# Substitutions in an antibody Fv against a SpoIIAA-like protein

The target is a SpoIIAA-like protein from Cytophagales: MKNELKDQEGKVFFTLEYLQDKGIFYAAWFGSYLSVEQVKQGALLFLDEIASHSTSKLMNDNRQLEGVWDEANEWLATEWMPAVIVRGLKKFAHIYSPDLYARLSAEFMQDNSQQFPEGFDLRLFDNQEDAEKWLLSED

The starting Fv, with heavy (H:) and light (L:) chains each numbered sequentially: VH: QITLKESGPTLVKPTQTLTLTCTVSGFSLTRHNVNWIRQPPGKALEWLGVIFRDDDKKYNAAFMSRLTITKDNSKNQVVLTMNNMDPVDTATYYCARISLNVKGFALDYWGQGTLVTVSS VL: DIQMTQSPSSLSASVGDRVTITCKASQDIFTRLAWYQQKPGKAPKLLIYDASYRATGVPDRFSGSGYGTDFTFTISSLQPEDIATYFCQQFNSLPITFGQGTKLEIK

The two are predicted to dock like this:
Amino acid sequence: MKNELKDQEGKVFFTLEYLQDKGIFYAAWFGSYLSVEQVKQGALLFLDEIASHSTSKLMNDNRQLEGVWDEANEWLATEWMPAVIVRGLKKFAHIYSPDLYARLSAEFMQDNSQQFPEGFDLRLFDNQEDAEKWLLSED
Amino acid sequence: QITLKESGPTLVKPTQTLTLTCTVSGFSLTRHNVNWIRQPPGKALEWLGVIFRDDDKKYNAAFMSRLTITKDNSKNQVVLTMNNMDPVDTATYYCARISLNVKGFALDYWGQGTLVTVSS
Amino acid sequence: DIQMTQSPSSLSASVGDRVTITCKASQDIFTRLAWYQQKPGKAPKLLIYDASYRATGVPDRFSGSGYGTDFTFTISSLQPEDIATYFCQQFNSLPITFGQGTKLEIK
């Protein structure tokens, strides 16, 4: 099942799909310079959806996203990460954007995730194949 | 205190391979991305490449065929290897890190640089 | 690659003068531009980031402005210690590219 979030002009900026054959949530982001509220909407949708699935794995795909989104990182660290850890997330594979500012925003998010040593493991990848391979591994 | 320090040979013969080491202190290579940049005498700065915290690398296309950047996070070292040196590669070589500033990103700390001369 | 064209290439001014240096990008870089000071024999020092913000410890006499392709760096009242070469640099996309520099001398 695939969920979509659209901006006020009807353009999709976030999709979330459960890959049942692999046991992985697949999230993808689209557009430029997403607002803090748009980032929160997507993150909260995943938070709601993970509660009804028996998985601990998220693939987050920023390859179609550009522009800085670091302004959302404080909320992600203080509100979203604690909540998603309680909901059982263990592995977060981030496929980073070719856009430098979007990629650097993800690096700051990774730094914040390391404040939760018993929580989840956030790793950065440049392609979907390596991200998926890591998510399906036992480590 | 944040520091970067370049070390390696100051004289290299044409066709030889240059290896430079950037030793960092006061920050972690698991958190910060480090660049190599050079400045030929009297000329503009030239960006050579970057190594990211996750070991991904991006190189300037003009140097990509002969340039390798590696690192050892536990030793706080970033290593530049440049093959087939030519007299036109004579320059001061710098390492510099990318800042983690909410308002923007810049090269906030640089090493002092090391002059590498390529001549017979 | 984004080319950064800086002008003038050199400049002489007196202590107390207002100095202006410009930098033009070959394509839109929004505000993703930094200015550096490089004194003879030294590494560059960051002065301005994101076109207009002063780095920590940089005196108020240094300022920057601009958006898109045209950027200006200003020293409001030149001091003797400001003898240096000044570079702009874009951080919009890789490869990172620099202006050719403006050599500033005191009359």

All structures and binding changes here are computed predictions, not measurements.

1. What does glutamine in place of H:Arg53, in CDR-H2, do to binding? Prediction: The substitution is deleterious. Glutamine stays polar but gives up the positive charge, which may matter. Neither this variant nor the starting design can be placed reliably on the target, so no contact confirms that.

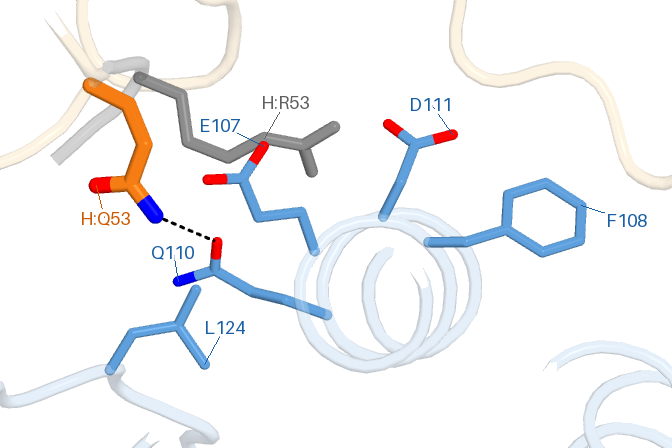
Glutamine in place of H:Arg53, with the old side chain gray, the new one orange, and target residues including Glu107, Gln110 and Asp111 blue. Throughout, dashed lines are the polar contacts of just the one model drawn; the discussion ignores those that don't recur across predictions.

2. What about tryptophan in place of H:Gly104, in CDR-H3, with tyrosine in place of L:Phe91, in CDR-L3? Prediction: Together they are deleterious. One adds a large ring at a flexible position and the other adds a hydroxyl. The binding geometry is uncertain, and neither can be blamed alone.

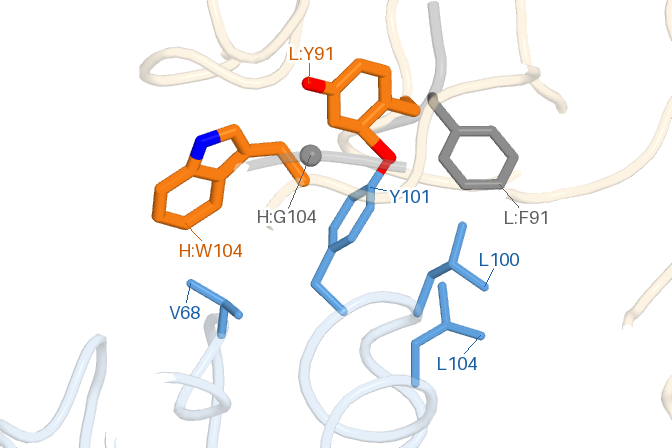
Tryptophan at H:104 and tyrosine at L:91, with target Val68, Leu100, Tyr101 and Leu104.

3. How does glycine fare in place of H:Phe52, in CDR-H2? Prediction: It is deleterious. Losing the ring removes hydrophobic surface and may loosen the loop, though there are no dependable contacts to check.

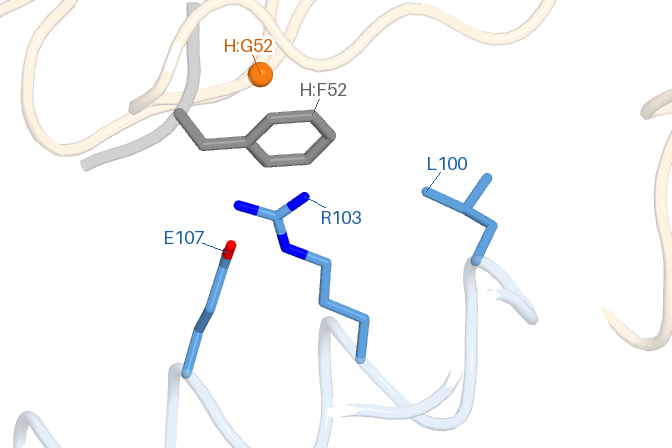
Glycine in place of H:Phe52, with target Leu100, Arg103 and Glu107.

4. What follows from proline in place of both H:Asn33, in CDR-H1, and H:Ile98, in CDR-H3? Prediction: The pair is deleterious. Proline restricts the backbone and removes its amide hydrogen, so either loop could be distorted. The interface remains undefined.

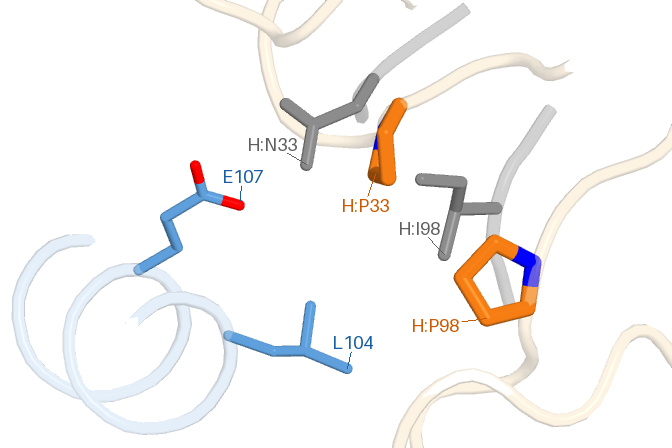
Prolines at H:33 and H:98, with target Leu104 and Glu107.

5. Does tryptophan in place of H:Arg31, in CDR-H1, make a difference? Prediction: The effect is about neutral. Trading a charge for a broad ring leaves the Fv's placement unresolved, and the starting design stays.

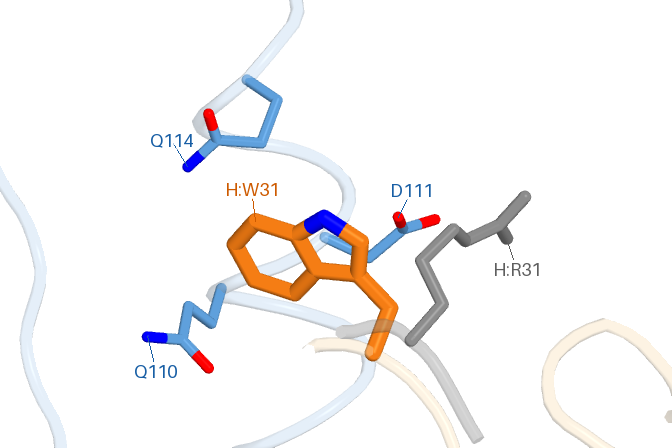
Tryptophan in place of H:Arg31, with target Gln110, Asp111 and Gln114.

6. What of serine in place of H:Arg53, plus valine in place of H:Phe105 in CDR-H3? Prediction: This combination is deleterious. Both side chains shrink and may lose reach, but no trustworthy complex shows which matters.

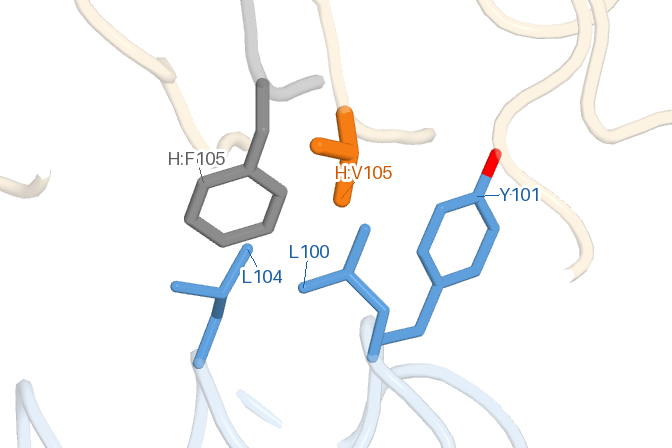
Valine in place of H:Phe105, with target Leu100, Tyr101 and Leu104.

7. How do threonine in place of H:Asn33 and tryptophan in place of H:Phe52 fare? Prediction: They are jointly deleterious. One position stays polar and the other aromatic, so shape may matter beyond chemical class. The contacts are too uncertain to say more.

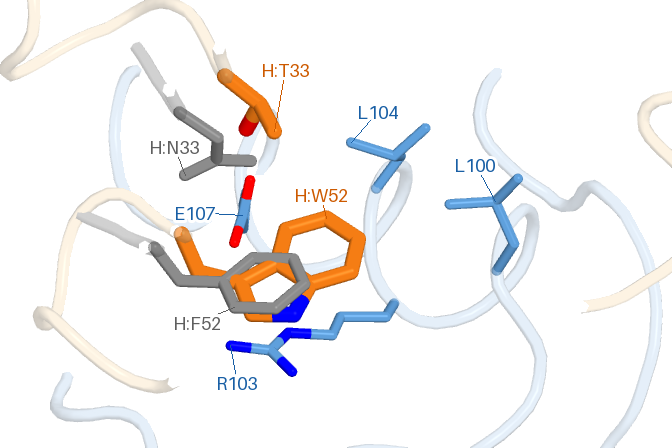
Threonine at H:33 and tryptophan at H:52, with target Leu100, Arg103, Leu104 and Glu107.

8. What happens with asparagine in place of H:Asp54, in CDR-H2? Prediction: The substitution is roughly neutral. It removes a negative charge while preserving size, produces no settled binding mode, and is not kept.

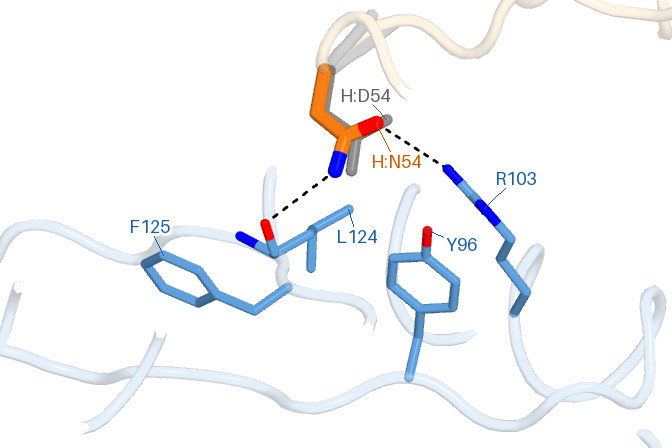
Asparagine in place of H:Asp54, with target Tyr96, Arg103, Leu124 and Phe125.

9. And asparagine in place of H:Phe105? Prediction: It is deleterious, leaving the starting Fv as the best design so far. Contacts remain unclear, but this result and the earlier valine variant are both consistent with a need for a large hydrophobic side chain here.

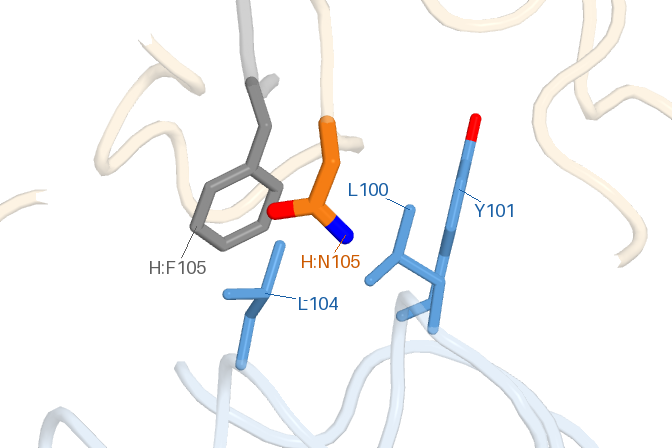
Asparagine in place of H:Phe105, with target Leu100, Tyr101 and Leu104.

10. What does glutamate do in place of H:Val102, in CDR-H3? Prediction: It is beneficial and is carried forward. The modelled Fv now adopts a well-defined position. Yet H:Glu102 lies near target Glu74, a like charge that should repel it, so its contacts do not explain the gain.

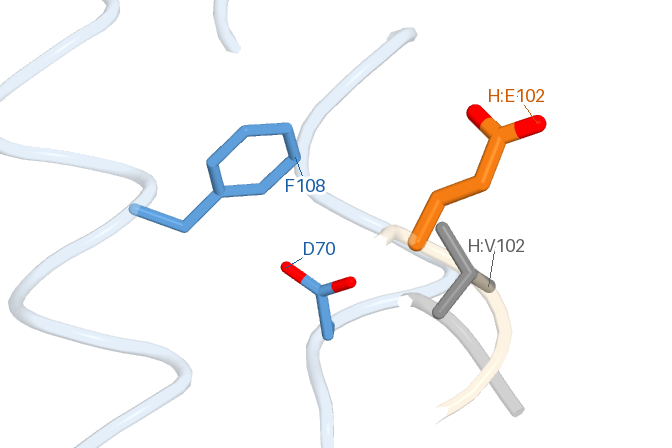
Glutamate in place of H:Val102, with target Asp70 and Phe108.

11. With H:Glu102 present, how does isoleucine fare in place of L:Phe91? Prediction: The substitution is strongly beneficial, giving the best design so far. Phenylalanine rests against target Tyr101 and Leu104; isoleucine keeps both and also reaches Leu100. Elsewhere, H:Phe105 meets target Ser105 and L:Ile96 meets Leu100, while L:Arg32 loses its hydrogen bond to target Tyr33. A compact, branched side chain probably fits this hydrophobic helical surface better than a ring, letting its neighbours settle in.

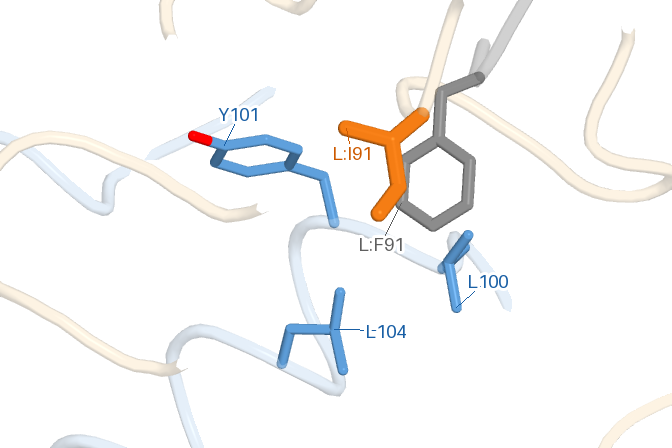
Isoleucine in place of L:Phe91, with target Leu100, Tyr101 and Leu104.

12. What comes of serine in place of H:Phe52, with aspartate in place of H:Leu100 in CDR-H3? Prediction: The pair is strongly deleterious and is dropped. Beforehand, H:Phe52 lies against target Leu100 and Arg103, while H:Leu100 only grazes target Asp111. Afterwards, the Fv has no reliable placement. Lost aromatic packing would fit the glycine result at H:52, but repulsion between the new aspartate and Asp111 could also contribute.

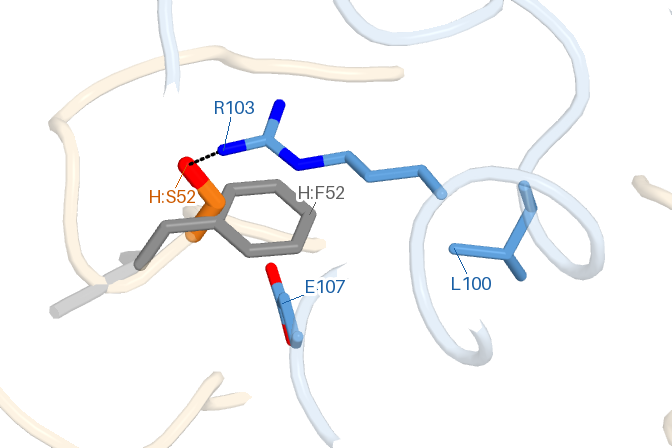
Serine in place of H:Phe52, with target Leu100, Arg103 and Glu107.

13. What about histidine in place of L:Arg32, in CDR-L1, with lysine in place of L:Asn92, in CDR-L3? Prediction: Together they are beneficial, and both are kept. Histidine preserves arginine's packing against target Tyr101 and restores the hydrogen bond to Tyr33. Where asparagine only brushes target Asp99, Leu100 and Tyr101, lysine forms a salt bridge to Asp99, and its backbone hydrogen-bonds to the backbones of Leu100 and Tyr101. These polar links plausibly secure the edge of the hydrophobic patch, though neither substitution is tested alone.

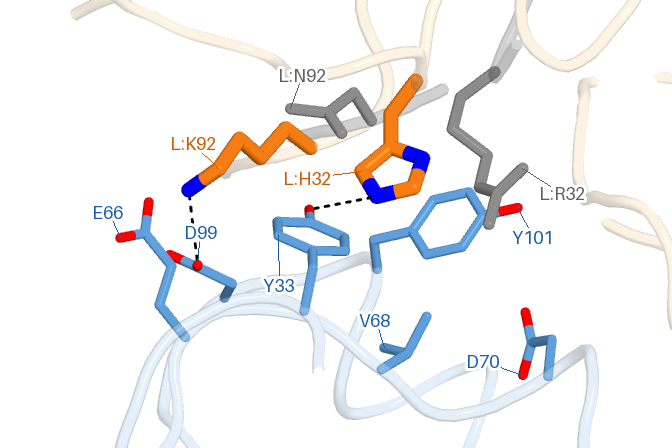
Histidine at L:32 and lysine at L:92, with target residues including Tyr33, Asp99 and Tyr101.

14. How does leucine do in place of H:Asn101, in CDR-H3? Prediction: It is strongly deleterious, so asparagine stays. Asparagine makes glancing contact with target Phe108, whereas leucine finds no lasting partner. H:Leu100 takes over from H:Glu102 against Phe108, L:Ile91 loses target Leu104, and H:Asp56 approaches the like charge of target Asp126. Such scattered changes suggest that asparagine supports the loop shape that positions the Fv.

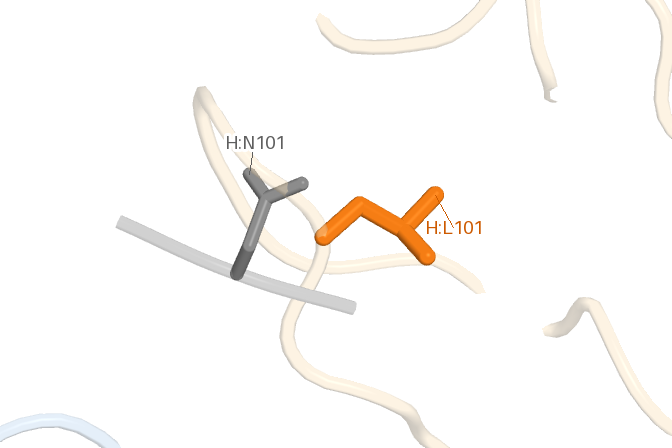
Leucine in place of H:Asn101, with the old binder overlaid on the new pose and no target residue near enough to draw.

15. What is the effect of tyrosine in place of H:Ile98? Prediction: The effect is strongly deleterious, and isoleucine stays. Isoleucine sits against target Leu104, while tyrosine merely skims target Leu100. H:Phe105 loses target Ser105 and Phe108, and H:Glu102 also leaves Phe108. New contacts do not compensate: a salt bridge from H:Arg53 to target Glu107, a hydrogen bond from H:Asp56 to target Tyr96, and H:Leu100 against Phe108. The larger ring probably disrupts the hydrophobic fit of CDR-H3.

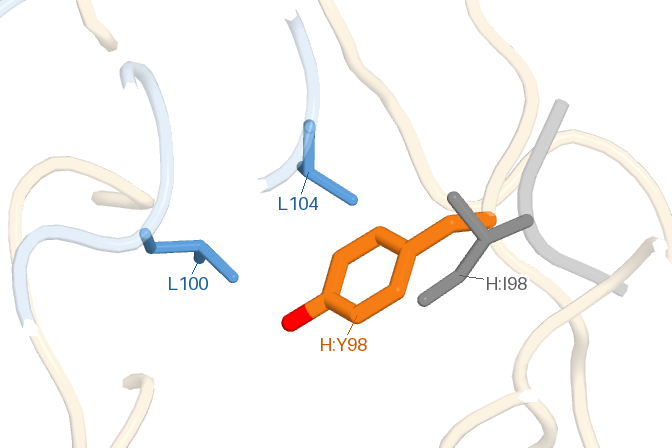
Tyrosine in place of H:Ile98, with target Leu100 and Leu104.

The best design overall is variant 13, which carries H:Glu102, L:His32, L:Ile91 and L:Lys92. Its interface is confidently modelled, and it is predicted to bind far better than the starting Fv: VH: QITLKESGPTLVKPTQTLTLTCTVSGFSLTRHNVNWIRQPPGKALEWLGVIFRDDDKKYNAAFMSRLTITKDNSKNQVVLTMNNMDPVDTATYYCARISLNEKGFALDYWGQGTLVTVSS VL: DIQMTQSPSSLSASVGDRVTITCKASQDIFTHLAWYQQKPGKAPKLLIYDASYRATGVPDRFSGSGYGTDFTFTISSLQPEDIATYFCQQIKSLPITFGQGTKLEIK

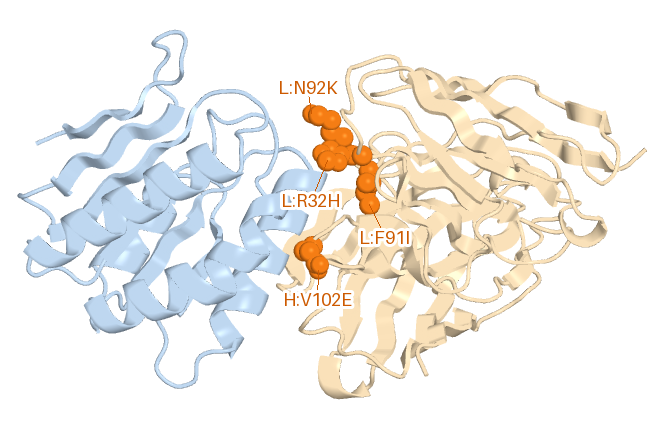
The final complex, with the target pale blue, the binder pale orange, and side chains that differ from the start as orange spheres.

What, then, does this target want from a binder? The predictions favor closely fitted hydrophobic side chains over its helical Leu100, Tyr101, Leu104 and Phe108. That means branched isoleucines at L:91 and H:98 and phenylalanines at H:52 and H:105, with L:Leu94 and L:Ile96 also covering target Leu100. In CDR-H3 they also favor H:Asn101 and H:Glu102, whose direct contacts say little about why.

Around that patch, the predictions favor complementary polar groups. L:Lys92 and L:His32, supported as a pair, engage target Asp99 and Tyr33. In the final model, H:Arg31 and H:Arg53 form salt bridges with target Asp111, H:Asp54 and H:Asp56 do so with target Arg103, and H:Asn33 hydrogen-bonds to target Glu107. These may not all be essential, since substitutions at H:31 and H:54 are about neutral in the starting design.

The predictions argue against small side chains at H:52 or H:105, a ring at L:91 or H:98, leucine at H:101, and removing the charge at H:53. They also favor preserving the central packing over trading it for extra polar contacts at the rim.